Scientist: The target is shikimate kinase from Auritidibacter: MSSHTRGQPIALVGPMGSGKSSLAPVLAAELGYDHVDTDELFAHQHGPIPEFFRVHGEPGFRDAEAQVVAEALTGKQQTVISLGGGAVLRDTTRDFLVEHCYVIYLQVSTREALRRLDDGQGRPMLENNPAETWEQIATERDRLYRSVADQVVDTTADSPRQLAGKIARRYRRAEKTHDH

The starting minibinder is: DKLGYLRFELTTSEEVFKALVKELKKFLRKNGSDSPIFGVKTSDGFLIFIRAPEEVLPKVIEIIAKFLSR

Predicted complex (target, then binder):
């Protein structure tokens, strides 16, 4: 346990629009790490997520997602790994994150999240009442994100570069205390 | 330390799978602390992912083989 943070993957968790895709490459560059996104890994392996959902439903998606996430988290070293917003719904994923990863929960206001998603960075899967739907999902999952997080970071106002610097400094201090 | 990576697909009962993962976790904590193990259900069976020092991997394989032979 005491040396778990040295070279372990850094996992970014949080709702869509929280800035995971923007922050991951900048943080990785700051640390000299690689970066990957589990939704992108999923899509490369299984095709587009919306189509997979239509054919296999949410339970099928969550089972396949858990496999993609497990492979990434176990197989990658010195890598910033962005997790899909629902990955933390799987209890075995949460257990692994707590035990073997440095986890950063990215928070964002509803208003800013929707602005980022509407700006074409994300893929809003929100149907009617996108603000209400986004907020409901984020609120429902907040406890799960917090339960696995080593660091909670609000991305609403700060740039990815500013956030990456702050995160890297705290991560480096945690890594040092486990290094002998 | 050189790290190795193992990926195993298994067609066994869920009870045997859970017991195997538990046994492997005990071994890894004693002999390769900080070595991650991740067990996942699949539609056709189970997967186990392990990243651990190369020197412990032969014993991990031995544990798997003995467990599944029973």
């Amino acid at each position: 346990m005491s040396s778990h943070t040295r070279g372990q993957p850094i996992a970014l968790v949080g709702p869509m629009g929280s800035g995971k895709s923007s922050l991951a490459p900048v943080l990785a560059a700051e640390l000299g790490y690689d970066h990957v996104d589990t939704d992108e890994l999923f899509a490369h392996q299984h095709g587009p997520i919306p189509e997979f959902f239509r054919v296999h439903g949410e339970p099928g998606f969550r089972d396949a997602e858990a496999q993609v996430v497990a492979e990434a988290l176990t197989g990658k070293q010195q890598t910033v790994i962005s997790l899909g917003g629902g990955a933390v719904l799987r209890d075995t994923t949460r257990d692994f994150l707590v035990e073997h990863c440095y986890v950063i929960y990215l928070q964002v206001s509803t208003r800013e999240a929707l602005r980022r998603l509407d700006d074409g960075q994300g893929r809003p899967m929100l149907e009617n009442n996108p603000a209400e739907t986004w907020e409901q999902i984020a609120t429902e999952r907040d406890r799960l994100y917090r339960s696995v997080a080593d660091q909670v970071v609000d991305t609403t106002a700060d740039s990815p570069r500013q956030l990456a610097g702050k995160i890297a400094r705290r991560y480096r201090r945690a890594e040092k205390t486990h290094d002998h | 330390d050189k790290l190795g990576y193992l990926r195993f697909e298994l067609t066994t009962s869920e009870e045997v799978f859970k017991a195997l993962v538990k046994e492997l976790k005990k071994f890894l904590r004693k002999n390769g602390s900080d070595s991650p193990i991740f067990g996942v259900k699949t539609s056709d069976g189970f997967l186990i992912f392990i990243r651990a020092p190369e020197e412990v991997l032969p014993k991990v394989i031995e544990i798997i083989a003995k467990f599944l032979s029973r």

Colleague: All structures and binding effects here are computed predictions rather than laboratory measurements.

Scientist: Is Pro36Ala in the binder predicted to compromise binding relative to the starting design?

Colleague: No, it's a large improvement, and the variant becomes the running best. On the binder's second strand, alanine rests against the target's Phe96 and His100, just as proline does. Unchanged contacts can't explain the gain, but alanine restores a backbone NH and may let the strand settle more comfortably.

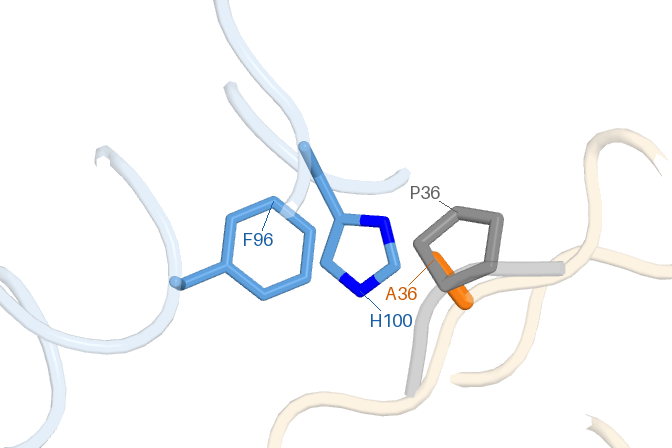
Pro36Ala beside target Phe96 and His100, with the old side chain gray, the new one orange and target residues blue. Only one of the repeated predictions is pictured each time, with dashes for its possible hydrogen bonds; the text follows the consensus of the predictions, so the two can differ.

Scientist: Does the Phe49Trp variant retain less predicted affinity than the running best?

Colleague: No, it retains about the same, so phenylalanine stays. This third-strand ring lies against the target's Ala70, Glu71 and Thr74. Tryptophan keeps those contacts, reaches Gln67 and hydrogen-bonds to Glu71, while the binder's Thr42 shifts from Gln67 to Asp63. A larger ring seems to fit without adding much.

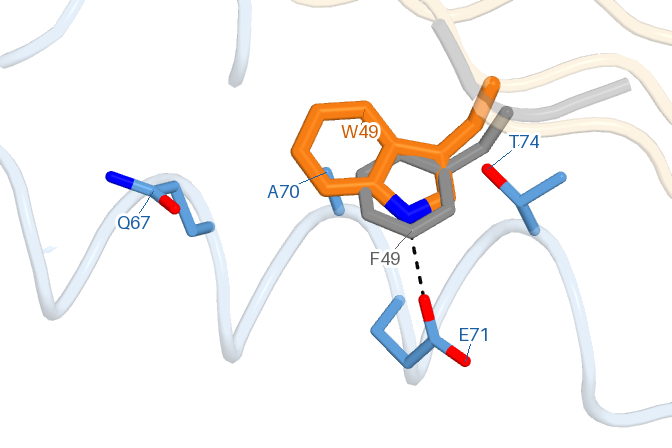
Phe49Trp with target Gln67, Ala70, Glu71 and Thr74.

Scientist: Does the Arg51Asn variant bind more tightly in the predictions?

Colleague: No; binding is much weaker. Both side chains, on the third strand, hydrogen-bond to the backbone of the target's Thr74, but only arginine also lies against Gln77. Its length or charge may matter, though the contacts hardly account for so large a drop.

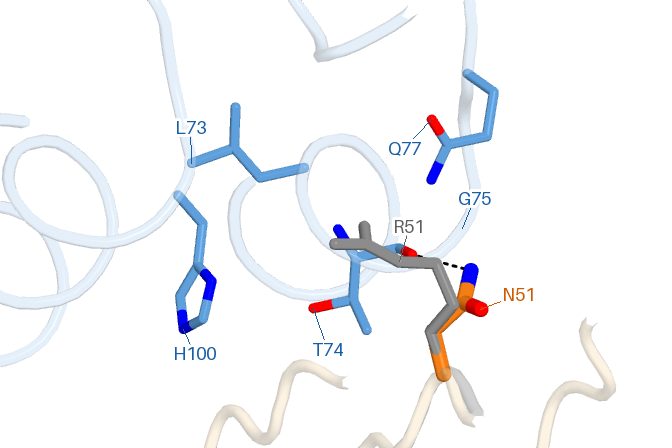
Arg51Asn near target Thr74, Gly75 and Gln77.

Scientist: Would Ile37Val/Phe38Tyr/Arg51Lys be expected to bind less well?

Colleague: Yes, far less well, and no reliable bound arrangement emerges. In the running best, the binder's Ile37 grazes the target's Phe96, Phe38 sits among Ala70, Thr92, Thr93 and Phe96, and Arg51 bonds to Thr74. Burying a hydroxyl or losing arginine's guanidinium group could hurt, but I can't separate the substitutions.

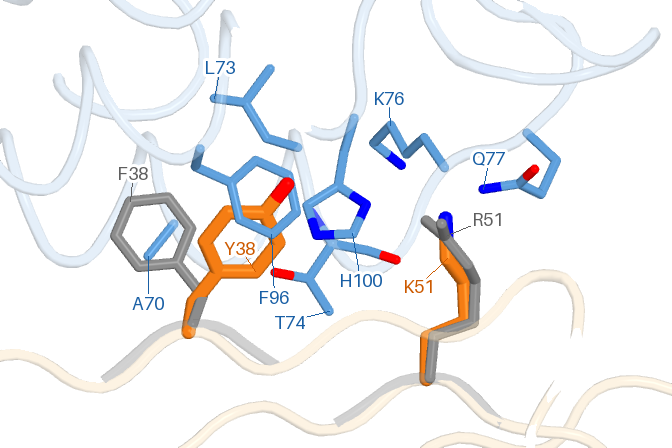
Phe38Tyr and Arg51Lys overlaid on the earlier design's pose, near target Ala70, Thr74, Gln77 and Phe96.

Scientist: Does Tyr5Phe/Ser35Met/Ile50Leu compromise predicted binding?

Colleague: Yes, it does. On the first strand, phenylalanine keeps tyrosine's contact with the target's Gly75 and adds Thr74. Binder positions 35 and 50 only brush the target's His100 and Thr74, respectively, before and after. These contacts offer no explanation for the loss.

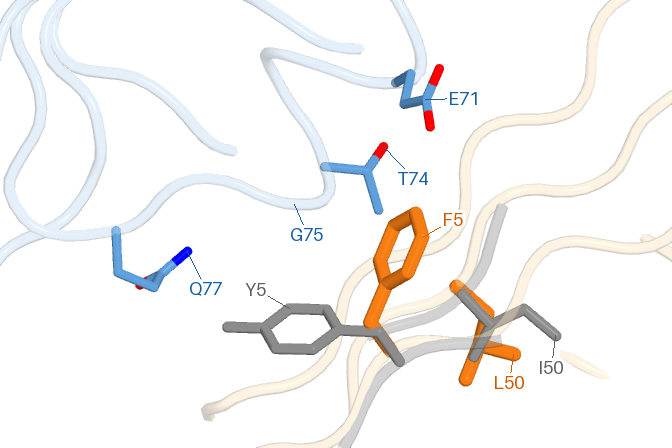
Tyr5Phe and Ile50Leu near target Glu71, Thr74, Gly75 and Gln77.

Scientist: Does Leu47Arg retain less computed affinity than the running best?

Colleague: Yes, it retains less. Leucine, on the third strand, rests against the target's Gln67, whereas arginine hydrogen-bonds to it. The binder's Arg7 also gains a salt bridge to Glu71, and its Val40 meets Gln67. Those additions apparently don't repay the cost of replacing a compact, nonpolar side chain with a flexible, charged one.

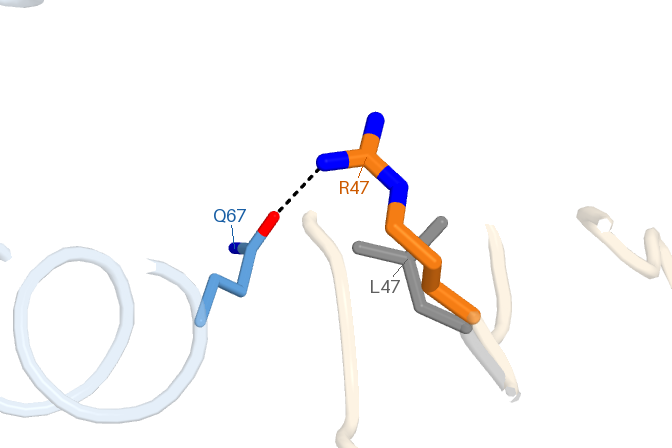
Leu47Arg beside target Gln67.

Scientist: Is the Gly39Pro variant modelled to bind more tightly?

Colleague: Yes, it binds more tightly and becomes the running best. Glycine, on the second strand, scarcely reaches the target's Thr92, while proline forms a backbone hydrogen bond with it. The binder's Thr42 also gains contact with Asp63, and its Phe49 with Gln67. Proline's rigidity may hold the backbone in a shape that suits this surface.

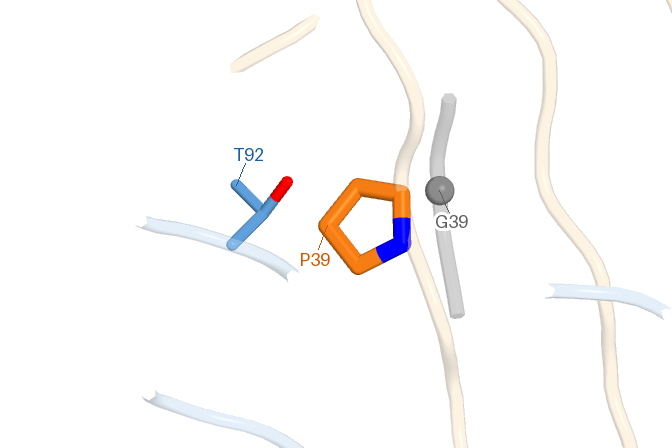
Gly39Pro beside target Thr92.

Scientist: Would Tyr5Leu bind less well, according to the predictions?

Colleague: No, about as well, and tyrosine stays. Leucine covers the same target residues, Thr74 and Gly75, although the binder's Phe49 slips away from Gln67. A sizeable nonpolar side chain seems sufficient here, even without a ring.

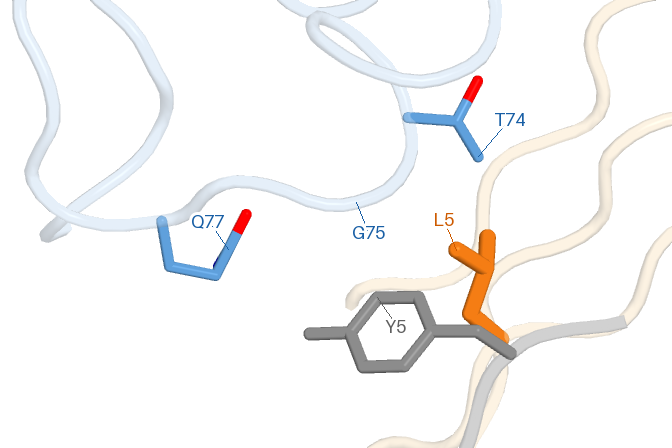
Tyr5Leu near target Thr74, Gly75 and Gln77.

Scientist: Is Ile37His expected to compromise binding?

Colleague: No, it roughly matches the running best and isn't carried forward. Either side chain makes only glancing contact with the target's Phe96, so this second-strand position probably contributes little directly.

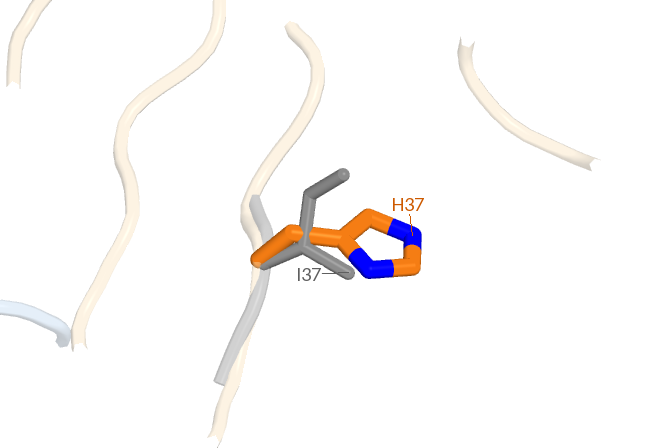
Ile37His, with no target residue close enough to be drawn.

Scientist: Does Phe38Tyr/Leu47Glu/Phe49Tyr retain less predicted affinity?

Colleague: Yes, much less. The binder's Tyr38 hydrogen-bonds to the target's Thr93 but loses Thr92. Its Glu47 keeps leucine's contact with Gln67 and adds a hydrogen bond, while its Tyr49 loses Gln67. Each substitution adds polarity, and shedding water from those groups may cost more than the new bonds return. No single one can be blamed.

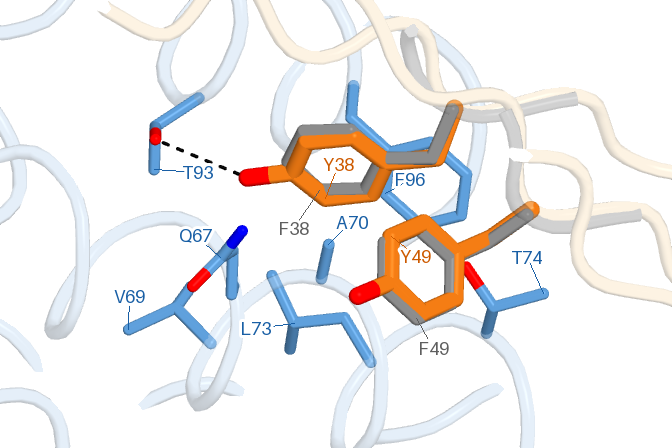
Phe38Tyr and Phe49Tyr near target Gln67, Ala70, Thr74, Thr93 and Phe96.

Scientist: Does Tyr5Phe alone bind more tightly in the model?

Colleague: No, binding is essentially unchanged, so tyrosine remains. Phenylalanine keeps the target's Thr74 and Gly75 and also touches Glu71. The hydroxyl looks dispensable, which suggests that Ser35Met or Ile50Leu lies behind the earlier loss, although the running best has changed since.

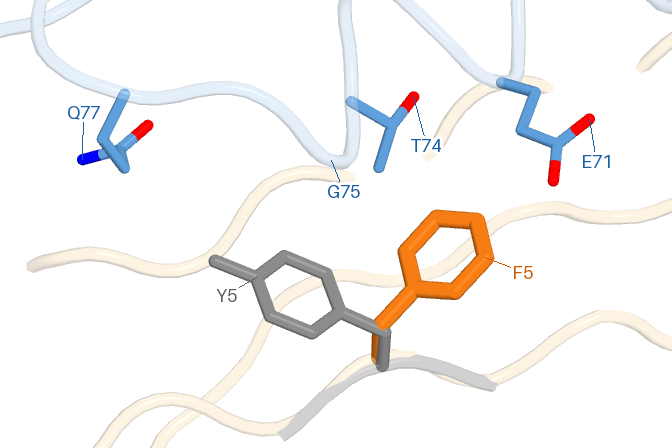
Tyr5Phe with target Glu71, Thr74, Gly75 and Gln77.

Scientist: Would Ser35Gly/Phe38Leu/Leu47Val be predicted to bind less well?

Colleague: No, it would bind better, and it becomes the running best. The binder's Leu38 keeps the target's Ala70, Leu73, Thr92 and Phe96, trading Thr93 for Thr74. Val47 only skims the target's Gln67, and loop residue Gly35, like serine, hardly meets His100. Smaller side chains may let the surfaces fit more closely, but the credit belongs to the set. The binder's Arg51 also loses Gln77, so that contact appears not to be essential.

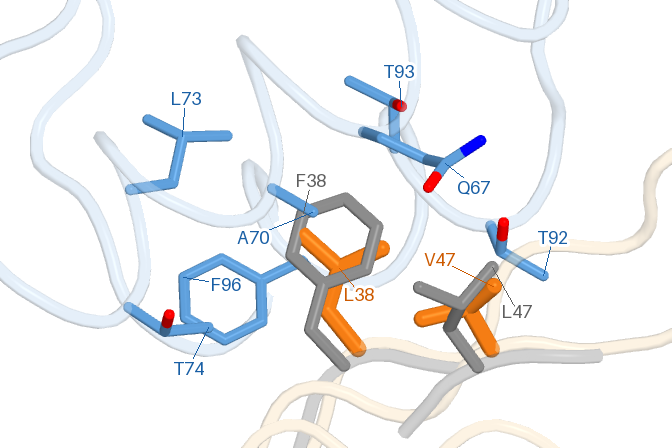
Phe38Leu and Leu47Val near target Gln67, Ala70, Leu73, Thr74 and Phe96.

Scientist: Does Val40Gln compromise computed binding?

Colleague: Yes, severely. Valine, on the second strand, sits against the target's Ala66. Glutamine keeps that contact and hydrogen-bonds to Thr92, Thr93 and the Ala66 backbone. However, the binder's Pro39 no longer nestles against Thr92, its Thr42 leaves Asp63, and its Ser43 loses a hydrogen bond to Asp63. The longer side chain seems to gain its bonds by displacing its neighbours.

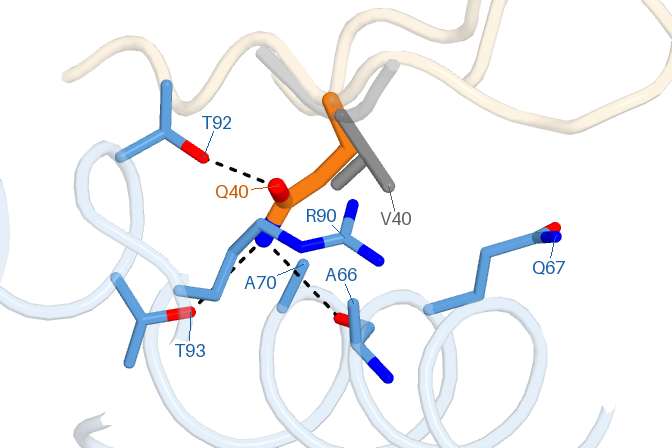
Val40Gln among target Ala66, Thr92 and Thr93.

Scientist: Is Phe49Gln predicted to retain less affinity?

Colleague: Yes, far less. Glutamine still touches the target's Ala70, Glu71 and Thr74, but misses Gln67. Since tryptophan is tolerated here, I infer that this stretch of target helix favors a broad, largely nonpolar face, which a narrow amide can't supply.

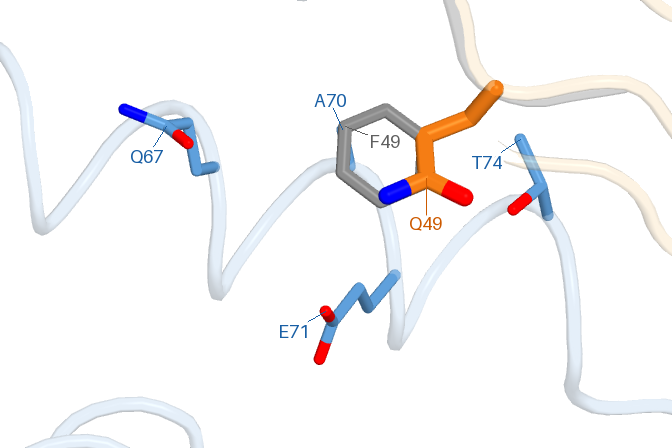
Phe49Gln with target Gln67, Ala70, Glu71 and Thr74.

Scientist: Is the Leu38Glu variant expected to bind more tightly?

Colleague: No; binding is far weaker, with no dependable placement on the target. Leucine fills a mostly nonpolar patch formed by the target's Ala70, Leu73, Thr74, Thr92 and Phe96. Glutamate would presumably bury a negative charge there with nothing to balance it.

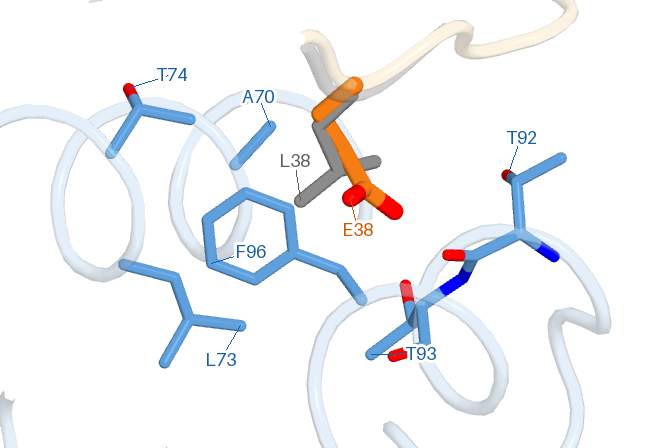
Leu38Glu overlaid on the earlier design's pose, among target Ala70, Leu73, Thr74, Thr92 and Phe96.

Scientist: Would Tyr5Gln/Leu38Glu/Phe49Trp bind less well in the predictions?

Colleague: Yes, far less well, and its position on the target is uncertain. Leu38Glu does that alone, so it is probably sufficient here. This says little about glutamine replacing tyrosine beside the target's Thr74 and Gly75, or about tryptophan over its Ala70 and Glu71.

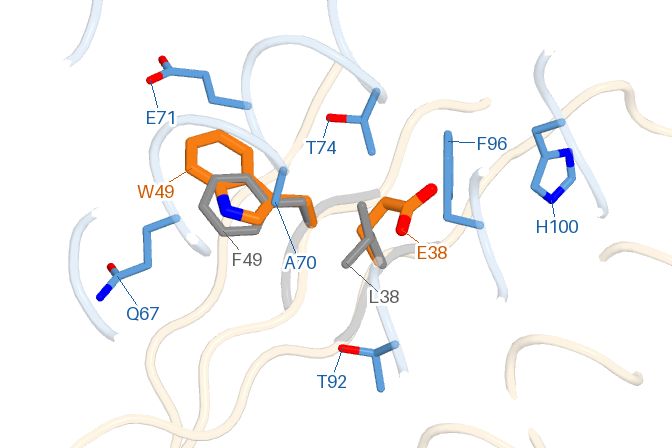
Leu38Glu and Phe49Trp overlaid on the earlier design's pose, near target Ala70, Glu71, Thr74 and Phe96.

Scientist: Is Tyr5Glu/Arg7Gln/Ile37Lys modelled to compromise binding?

Colleague: Yes, greatly, and no convincing complex emerges. The variant replaces the ring covering the target's Thr74 and Gly75, the first-strand arginine that hydrogen-bonds to Gln67, and the isoleucine grazing Phe96. Adding negative charge and removing positive charge near the target's Glu71 could be unfavorable, but the individual effects are unresolved.

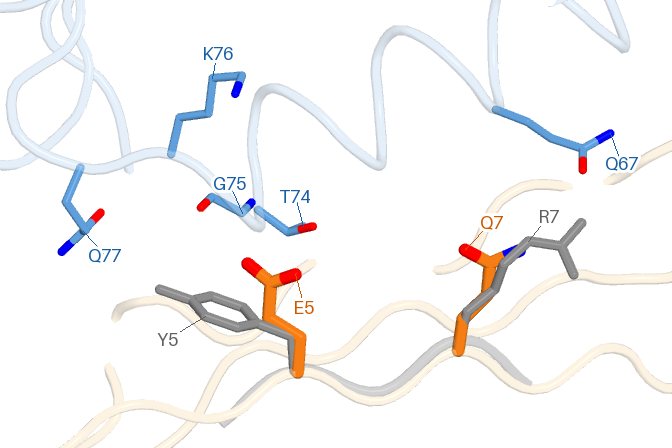
Tyr5Glu and Arg7Gln overlaid on the earlier design's pose, near target Gln67, Thr74 and Gly75.

Scientist: Does Tyr5Lys retain less predicted affinity?

Colleague: Yes, it retains less. Lysine only brushes the target's Thr74 and Gly75, which tyrosine covers. The binder's Leu38 loses Thr74, although its Arg51 settles against that residue and hydrogen-bonds to the Leu73 backbone. With leucine and phenylalanine both tolerated at position 5, the likely problem is lost nonpolar coverage.

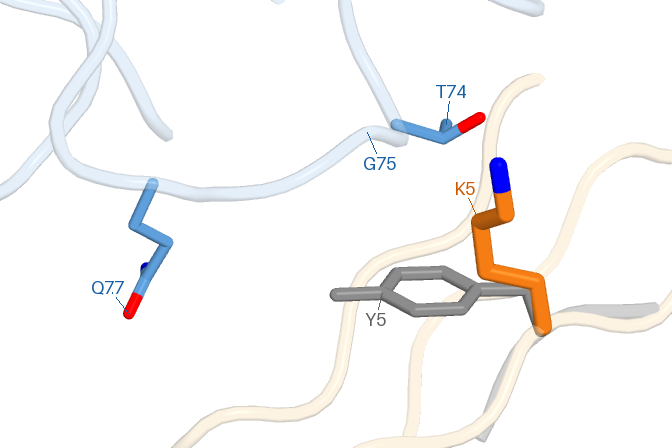
Tyr5Lys near target Thr74, Gly75 and Gln77.

Scientist: Which design is best overall?

Colleague: The one carrying Ser35Gly/Pro36Ala/Phe38Leu/Gly39Pro/Leu47Val. It is predicted to bind far better than the start, with a confidently modelled interface. Its sequence is: DKLGYLRFELTTSEEVFKALVKELKKFLRKNGSDGAILPVKTSDGFVIFIRAPEEVLPKVIEIIAKFLSR

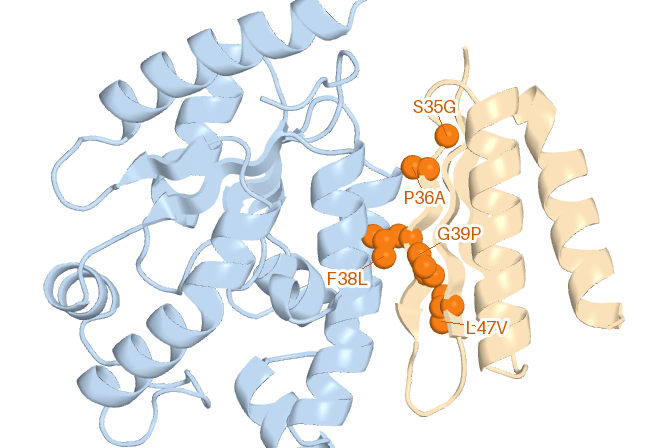
The final complex, with the target pale blue, the binder pale orange and side chains that differ from the start as orange spheres.

Scientist: What does this target want from a binder?

Colleague: The predictions favor a largely nonpolar sheet laid against its helices. Binder position 38 suits leucine or phenylalanine against the target's Ala70, Leu73 and Phe96. Position 49 needs a broad ring, phenylalanine or tryptophan, over Ala70, Glu71 and Thr74. Position 5 takes tyrosine, phenylalanine or leucine over Thr74 and Gly75.

Around these, the predictions favor alanine at binder position 36 against the target's Phe96 and His100, proline at 39 beside Thr92, compact valine at 40 against Ala66, and valine or leucine at 47. Arginine is worth keeping at 51, where it bonds to the Thr74 backbone. The binder's Arg7, Lys41 and Ser43 also hydrogen-bond to the target's Gln67, Arg90 and Asp63, respectively, though no variant isolates their worth.

The substitutions to avoid put charge at binder positions 5, 38 or 47, glutamine at 40 or 49, or asparagine at 51. On this surface, the predictions generally favor a close nonpolar fit over extra side-chain hydrogen bonds.